# Antibody Fv variants against a DUF1330 domain protein

The target was a DUF1330 domain-containing protein from a Gammaproteobacteria bacterium.

Target sequence: MAAYLVGNLKVTNAEGFTEYRNLVGKTIADHGGEYIVADVKSVPMEGEPEHLSVVLKFPDMEALRGWYDSPEYQEILPLRTDNSEGIVTFAQD

Starting Fv: VH: QVQLQESGPGLVKPSQTLSLTCSFSGFSISLDGVPVGWIRQPSGKGLEWLAHIYYKDYKYYNPSLKSRLTISKDTSKNQVSLKITSVTAADTAVYFCAHADEEILELAYWGQGTLVTVSS VL: DIQMTQSTSSLSASVGDRVTITCRASQSISGFLNWYQQKPGKAVKLLIYYASNLQSGVPSRFSGSGSGTDYTLTISSLQQEDFATYFCQQSYSLPPTFGQGTKLEIK

Backbone model:
């Protein structure tokens, strides 16, 4: 059962967020994850969504949670949370 | 309109330290908060990333050159500098500075480059 | 480090031709692929970011596609001003790395 991180974010500080983006990809790949959406100019259709949309796919929820809780991801997580606002949720098939 | 201008010594002797400066206009490295990077291109060859610096002085270096590189910024002069120690002929290249676009987060704005030749 | 390979170092074409330049990564880069144009005596210009997004001010004859490890830049109708060298670059992970370039020569 594939598991997904779904994010809808507003970048509030580009420097810190770009640093996060440059570091996070390896952590995702090391846990079997991949980006399936990375759109910095996503189009709002309903409500007031933010413009950055991200979908990550992992082999299962254990892989997704293992990545999220990993020391290497947790070390860089503040680069995202301090430099963006919005919603991140986990979803499963 | 953002403009970047590299400046360097033109000619450097082997074993010396190469110093480069990137100056910005239309963009404040303290206020706009985007990463600044240095990239080089030896004659007839591809582009090689050297270093990035972030607003809070976080610095990342090409691992193959890390021991010889120092990147720094001077926000009062709106400048970013790169030093390369112990240069050899292999460091002969055009050196570019570039910065990321705030919205797309990729290196979108590059200077025109400055040639540095390492020769005795 | 992720190696970026452009298998064609030089390409000749005529004005009006459709031109395709390819780039291969040594591992999946999940679409974090930029295309740059370098002309003699000019600053490097970003054309395409995140594999397929056209940078502001770039003519619509340029497009990008690809996923995983294989990416392409397409010029749908080559113009005289498109004589240049084209580089791919991955931004998936540090260090960012570049392909060696494809020089496009206009007949």

All structures and binding outcomes described here were computed, not measured.

## CDR-H2 and the target helix around Glu15

The first variant put asparagine in place of H:Lys56 in CDR-H2, and was predicted to diminish binding sharply. (H: and L: mark the antibody's heavy and light chains, each numbered sequentially; target residues have no prefix.) The lysine had made a backbone hydrogen bond with Glu15, whereas the variant could not be placed reliably on the target. That left the cause unclear, and the starting design remained the incumbent, the best so far.

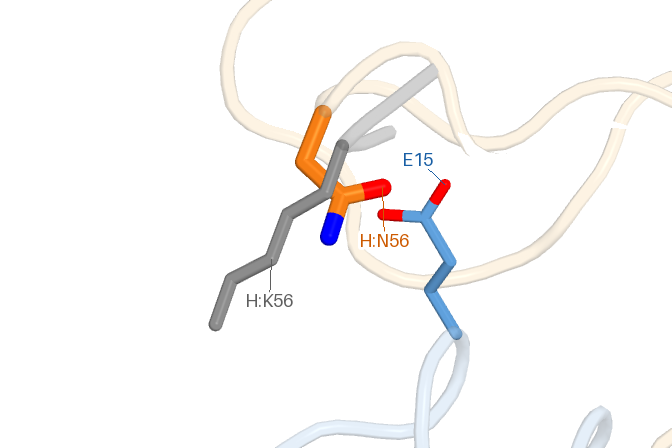
Asparagine (orange) in place of H:Lys56 (gray), laid onto the earlier pose, with target Glu15 in blue. Here and below, any dashes link polar atoms that lie close in one sampled model; the discussion ignores those that don't recur across predictions.

Phenylalanine in place of H:Tyr54 left predicted binding about the same. The tyrosine had rested against Glu15 and Glu19 and hydrogen-bonded to Asn22. Phenylalanine, lacking the hydroxyl, lost that bond but lay against Thr18 and Glu19, which suggested that the ring mattered more than its polar tip. The edit was not kept.

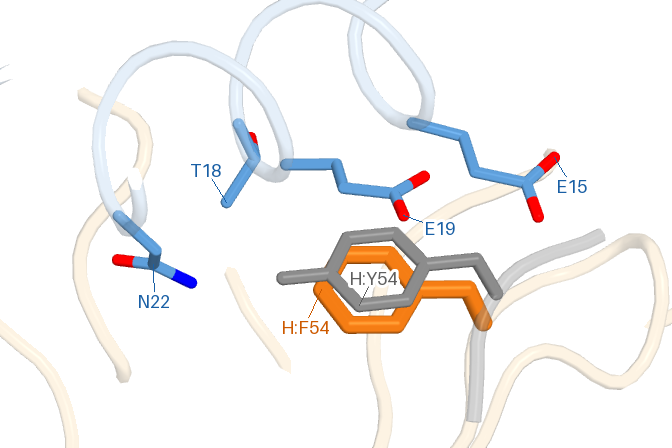
Phenylalanine in place of H:Tyr54, with target Glu15, Thr18, Glu19 and Asn22.

With leucine in place of H:Tyr55, the Fv was less likely to bind, by the model. The tyrosine had met Glu15 through both packing and a backbone hydrogen bond. No dependable pose emerged for leucine, though its branched, nonpolar side chain may have been a poor neighbor for the glutamate. The incumbent stood.

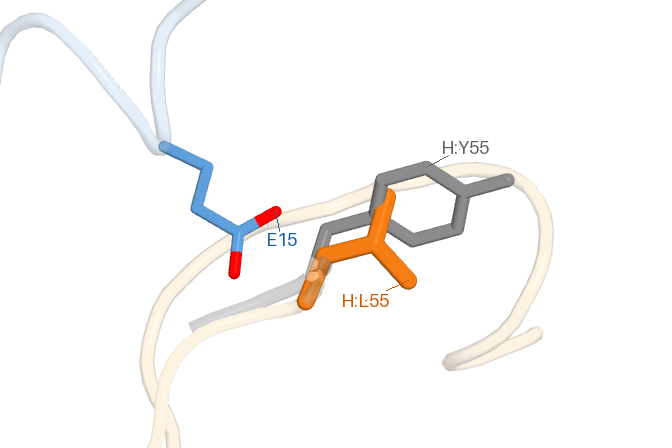
Leucine in place of H:Tyr55, with target Glu15.

## CDR-H1, CDR-H3 and the light-chain loops

The next variant combined aspartate in place of each of H:Gly33, H:Pro35 and L:Ser30 with leucine in place of H:Tyr55. It was predicted to diminish binding and was dropped. In CDR-H1, H:Gly33 had shared a main-chain hydrogen bond with Glu15 and H:Pro35 had touched Glu15 and Thr18, while L:Ser30 in CDR-L1 lay against Tyr35. The new arrangement was uncertain, and since the leucine had been unfavorable alone, the result said little about any of the aspartates.

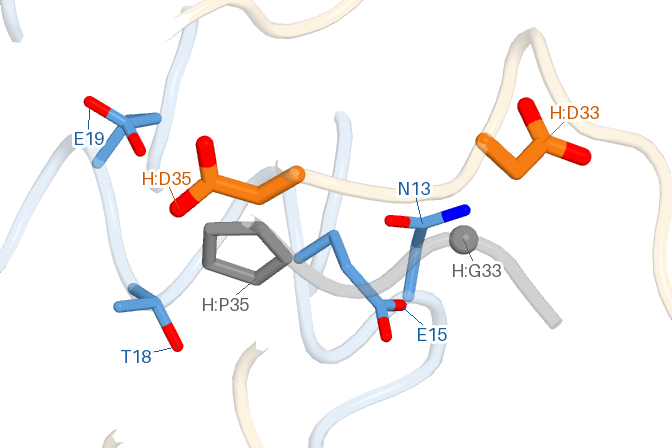
Aspartate in place of both H:Pro35 and H:Gly33, with target Asn13, Glu15, Thr18 and Glu19.

Tryptophan in place of H:Ile104, in CDR-H3, made binding far less likely by the model and was rejected. The isoleucine had only grazed Arg21, Val40 and Lys41, and the variant yielded no trustworthy complex. Light contact does not always mean spare room, and the bulky indole may not have fitted.

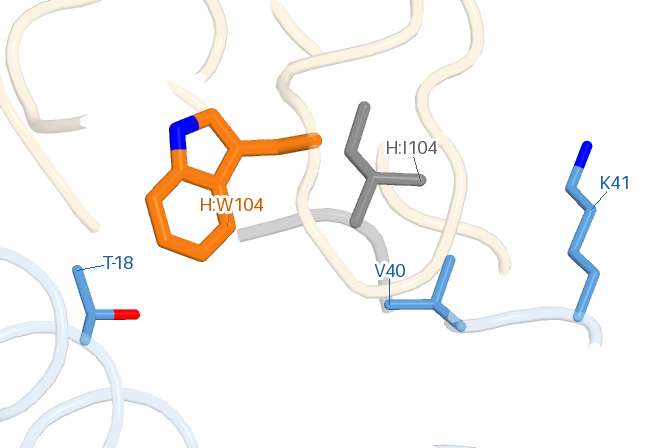
Tryptophan in place of H:Ile104, with target Thr18, Val40 and Lys41.

Leucine in place of L:Pro96, in CDR-L3, was predicted to boost binding, and this variant became the incumbent. Neither residue touched the target consistently. Elsewhere, H:Tyr54 traded its packing against Glu15 for Thr18, and H:Lys56 lost its backbone bond to Glu15. These contacts did not explain the gain; removing proline's backbone constraint may have let the loop settle differently.

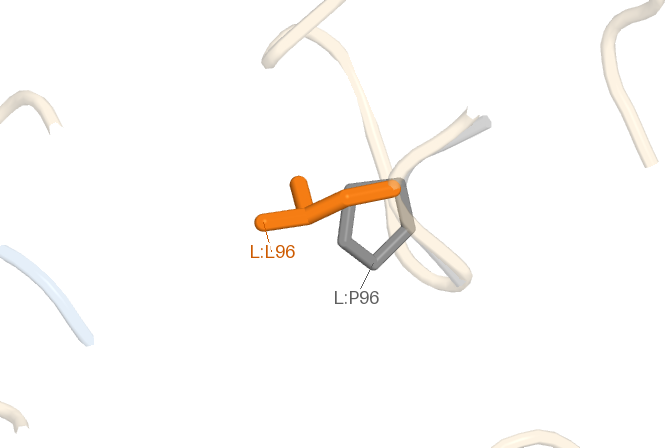
Leucine in place of L:Pro96, with no target residue near enough to be drawn.

By the model, phenylalanine in place of L:Tyr50 in CDR-L2 was less likely to bind than the new incumbent. The tyrosine had hydrogen-bonded to Arg21 and leaned on Arg21 and Val40. Phenylalanine met Ala38 instead, while H:Tyr54 regained contact with Glu15. The hydroxyl probably helped hold the ring near Arg21 in this design, and tyrosine stayed.

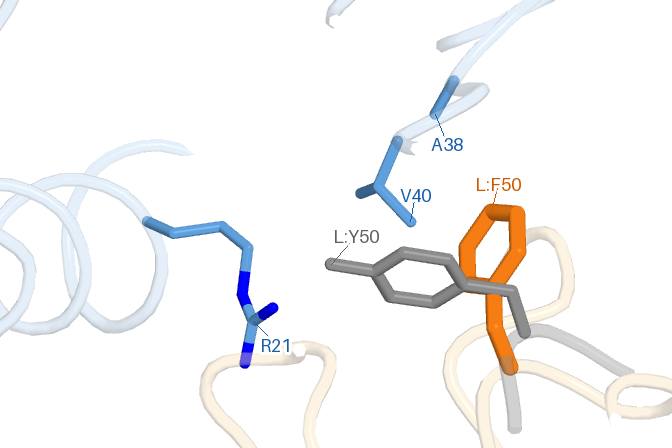
Phenylalanine in place of L:Tyr50, with target Arg21, Ala38 and Val40.

Glutamate in place of H:Pro35, isoleucine in place of H:Leu105, asparagine in place of L:Ser30 and histidine in place of L:Tyr50 together diminished predicted binding greatly. H:Leu105 had nestled against Ala14, Phe17 and Thr18, with a backbone hydrogen bond to Arg21. The other edited residues had reached Glu15, Thr18, Arg21, Tyr35 and Val40. With so much of the interface altered and no reliable pose, no single edit could be blamed, and none was kept.

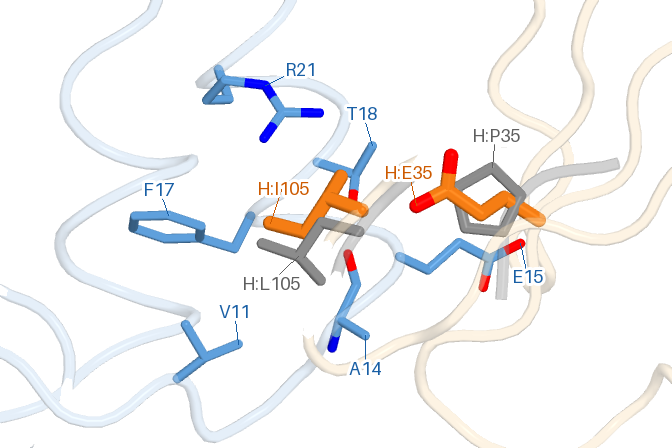
Isoleucine in place of H:Leu105 and glutamate in place of H:Pro35, laid onto the earlier pose, with target Ala14, Glu15, Phe17, Thr18 and Arg21.

Aspartate in place of H:Pro35, this time alone, made the Fv far more likely to bind, by the model, and was carried forward. The contacts offered no explanation: aspartate only brushed Glu15 and Thr18, where proline had packed. Framework residue H:Lys73 also lost a salt bridge to Glu15, and H:Leu105 lost contact with Thr18. The benefit may have arisen within the antibody, since replacing proline restores a backbone NH and allows more conformations.

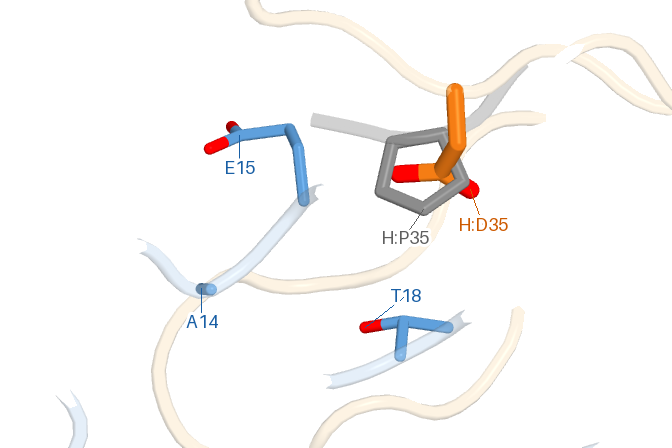
Aspartate in place of H:Pro35, with target Ala14, Glu15 and Thr18.

## CDR-H2 and CDR-L3 along the helix

Another variant carried asparagine in place of H:Val34, lysine in place of H:Tyr55, histidine in place of L:Ser91 and glutamine in place of L:Ser93. Predicted binding diminished steeply, so the incumbent stayed. There, H:Tyr55 had hydrogen-bonded to Asn13 and covered Asn13, Glu15 and Gly16, and L:Ser91 had hydrogen-bonded to Arg21. H:Val34 and L:Ser93 had scarcely reached the target. Lost hydrogen bonds or crowding by the histidine were plausible causes, but the variant's pose was too uncertain to tell.

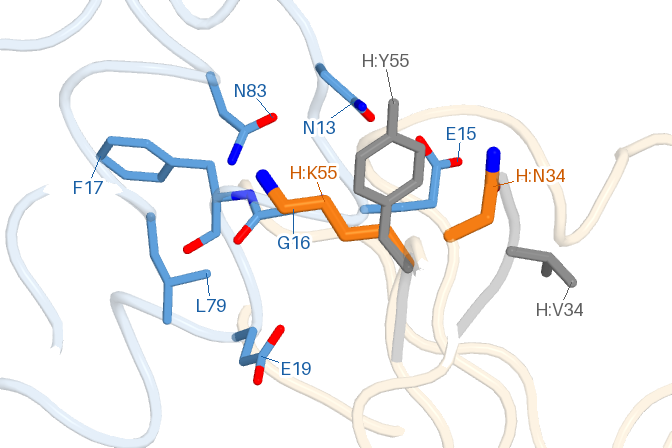
Lysine in place of H:Tyr55 and asparagine in place of H:Val34, laid onto the earlier pose, with target residues including Asn13, Glu15, Gly16 and Glu19.

Serine in place of H:Tyr55, arginine in place of H:Tyr58 and phenylalanine in place of L:Tyr92 were jointly predicted to boost binding, and all entered the incumbent. Serine gave up the tyrosine's contacts around Asn13 and made a backbone hydrogen bond with Glu15. Arginine kept the packing against Glu19 and added a salt bridge to it. Phenylalanine lost the hydrogen bond to Gly25's backbone but lay against Ala29 as well as Gly25 and Tyr35. Both charge pairing and nonpolar packing could have helped, although no edit was tested alone.

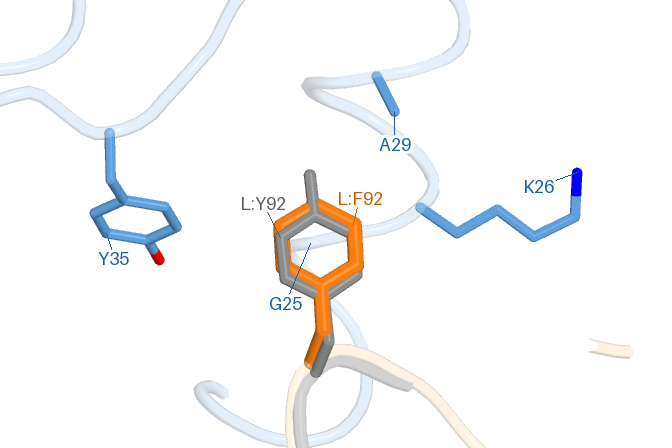
Phenylalanine in place of L:Tyr92, with target Gly25, Lys26, Ala29 and Tyr35.

Next came arginine in place of H:Tyr60, aspartate in place of H:Glu102, phenylalanine in place of L:Ser30 and glutamine in place of L:Ser93. This variant was more likely to bind, by the model, and took over as incumbent. H:Arg60 replaced a hydrogen bond to Glu19 with a salt bridge while staying against Leu23, and H:Asp102 preserved the CDR-H3 contact with Ala14.

On the light chain, L:Phe30 covered Glu34 in addition to Tyr35, L:Gln93 settled against Lys26, which serine had only skimmed, and L:Leu94 picked up Leu23. More positive charge by Glu19 and a broader light-chain footprint were both reasonable explanations, but their shares could not be separated.

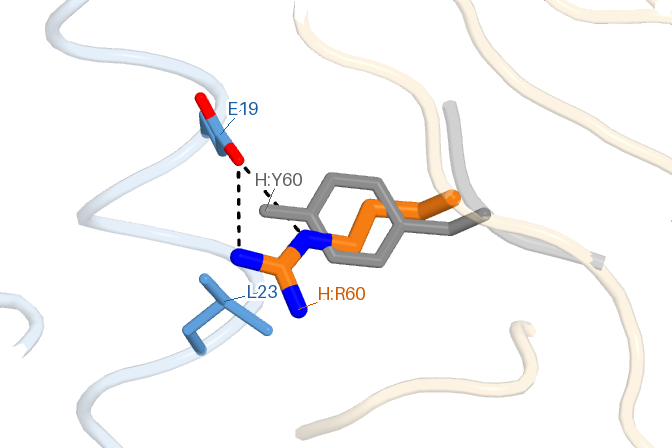
Arginine in place of H:Tyr60, with target Glu19 and Leu23.

## The loops around Glu15, Glu19 and Arg21

Alanine in place of H:Gly33 made no appreciable difference to predicted binding. The backbone hydrogen bond with Glu15 survived, so the added methyl group seemed to be tolerated without contributing anything. The incumbent kept its glycine.

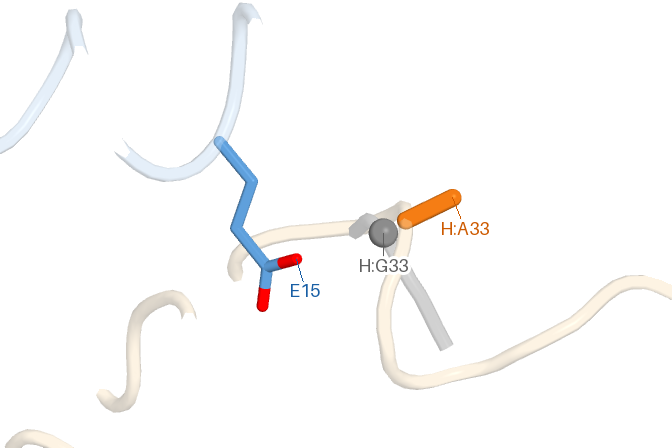
Alanine in place of H:Gly33, with target Glu15.

A variant with methionine in place of H:Arg58, tyrosine in place of H:Leu105, histidine in place of H:Glu106 and glutamate in place of L:Ser91 was much less likely to bind, by the model, and was set aside. Methionine retained a contact with Leu79 but lost the packing and salt bridge with Glu19. Tyrosine sat against Thr18 instead of Ala14 and Phe17, and histidine lost the glutamate's faint contact with Arg21.

L:Glu91 gained backbone hydrogen bonds with Arg21 and Asn22, but the whole pose moved, separating H:Tyr54 from Thr18 and Asn22 and costing H:Ser55 its packing against Glu15. The new bonds apparently could not offset the heavy chain's losses.

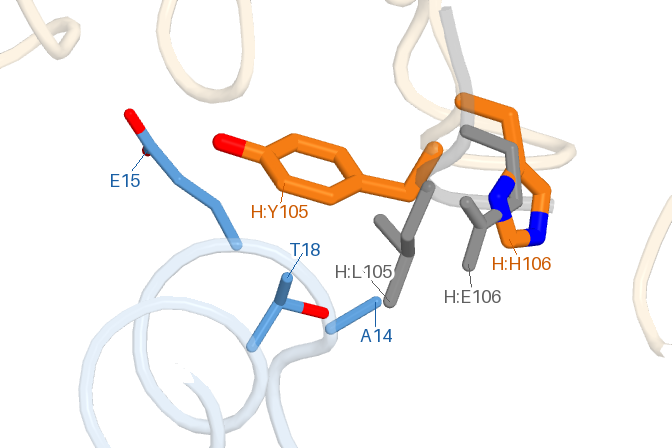
Tyrosine in place of H:Leu105 and histidine in place of H:Glu106, with the old binder laid onto the new pose beside target Ala14, Glu15 and Thr18.

Histidine in place of H:Ser55 was predicted to diminish binding severely, and serine stayed. Serine had both touched Glu15 and made a backbone hydrogen bond with it, whereas histidine held no lasting target contact. Size alone was an unlikely cause, because tyrosine had fitted here in earlier designs. Losing the hold on Glu15 seemed the better explanation.

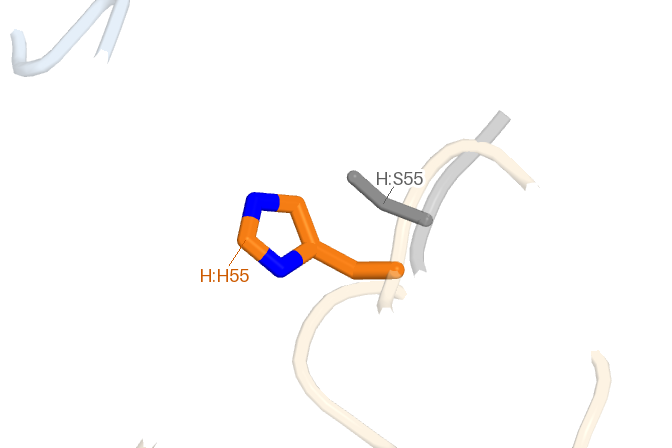
Histidine in place of H:Ser55, with the old binder laid onto the new pose and no target residue near enough to be drawn.

With tryptophan in place of H:Val34, serine in place of H:Arg58, lysine in place of L:Tyr50 and aspartate in place of L:Ser91, binding became far less likely by the model. Of the replaced residues, only H:Arg58 had been closely engaged, with Glu19 and Leu79; L:Tyr50 by now merely grazed Ala38. Serine could not replace the arginine's salt bridge, and tryptophan may have crowded CDR-H1, but no credible pose was available to check either explanation. The incumbent was unchanged.

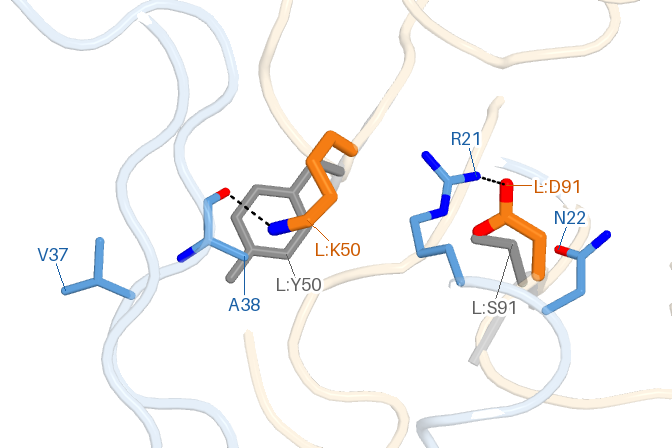
Lysine in place of L:Tyr50 and aspartate in place of L:Ser91, with target Arg21, Asn22, Val37 and Ala38.

## CDR-L1 and the target strand around Tyr35

Tyrosine in place of L:Phe32 strongly diminished predicted binding and was not adopted. Phenylalanine had spanned Arg21 on the helix and the strand residues Tyr35 and Ala38, but tyrosine kept only Arg21. The Fv moved, bringing H:Asp35 close to the like-charged Glu15. H:Tyr54 exchanged Thr18 and Asn22 for Glu15, and H:Ser55 gained a hydrogen bond to Glu15 while losing its packing there. The site seemed unable to accommodate the added hydroxyl.

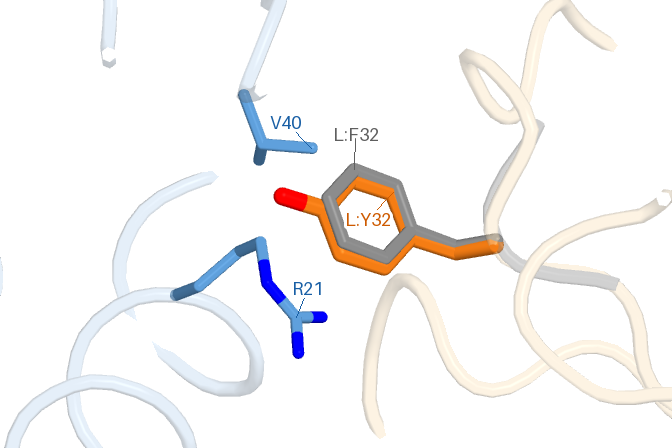
Tyrosine in place of L:Phe32, with the old binder laid onto the new pose beside target Arg21 and Val40.

Methionine in place of L:Phe32 left the Fv far less likely to bind, by the model, and phenylalanine was retained. The variant had no well-defined position on the target. Methionine is hydrophobic too, but its flexible chain probably could not stand in for a flat ring against Arg21, Tyr35 and Ala38.

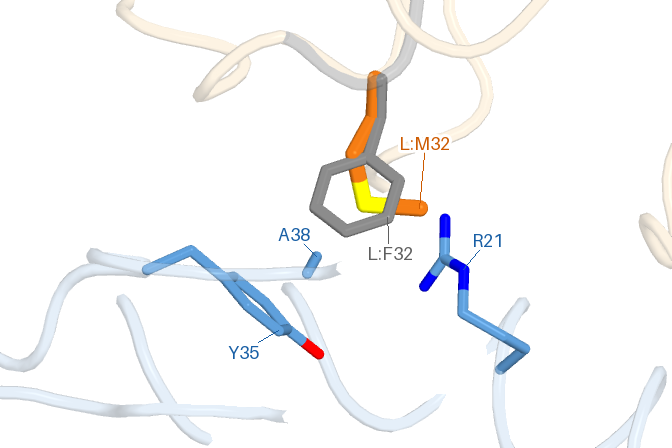
Methionine in place of L:Phe32, laid onto the earlier pose, with target Arg21, Tyr35 and Ala38.

## The whole interface

The best design overall was the last incumbent, which had a confidently modelled interface and was far more likely to bind than the start, by the model. It carried H:Asp35, H:Ser55, H:Arg58, H:Arg60, H:Asp102, L:Phe30, L:Phe92, L:Gln93 and L:Leu96.

Final Fv: VH: QVQLQESGPGLVKPSQTLSLTCSFSGFSISLDGVDVGWIRQPSGKGLEWLAHIYSKDRKRYNPSLKSRLTISKDTSKNQVSLKITSVTAADTAVYFCAHADDEILELAYWGQGTLVTVSS VL: DIQMTQSTSSLSASVGDRVTITCRASQSIFGFLNWYQQKPGKAVKLLIYYASNLQSGVPSRFSGSGSGTDYTLTISSLQQEDFATYFCQQSFQLPLTFGQGTKLEIK

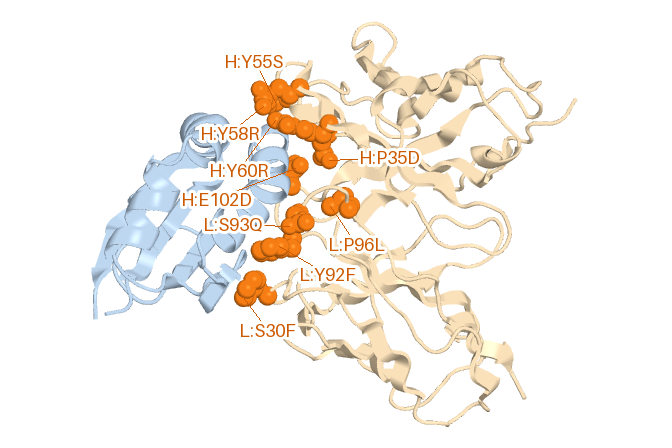
The final complex, with the target pale blue, the binder pale orange and the side chains that differ from the start as orange spheres.

Along the helix, the predictions favored partners for the target's acidic residues. Glu19 paired with H:Arg58 and H:Arg60, each introduced alongside other edits, while Glu15 took backbone hydrogen bonds from H:Gly33 and H:Ser55 and a salt bridge from H:Lys73. Either tyrosine or phenylalanine served at H:54. In CDR-H3, aliphatic H:Leu105 covered Ala14 and Phe17, H:Ile104 met Val40, and acidic H:Glu103 paired with Lys41.

Around Tyr35, the favored design presented phenylalanines at L:30, L:32 and L:92, with the clearest evidence for L:32. The predictions also preferred aspartate at H:35 and leucine at L:96 over proline, despite little or no target contact. The edits they disfavored individually were tyrosine or methionine at L:32, phenylalanine at L:50, leucine or histidine at H:55, asparagine at H:56 and tryptophan at H:104.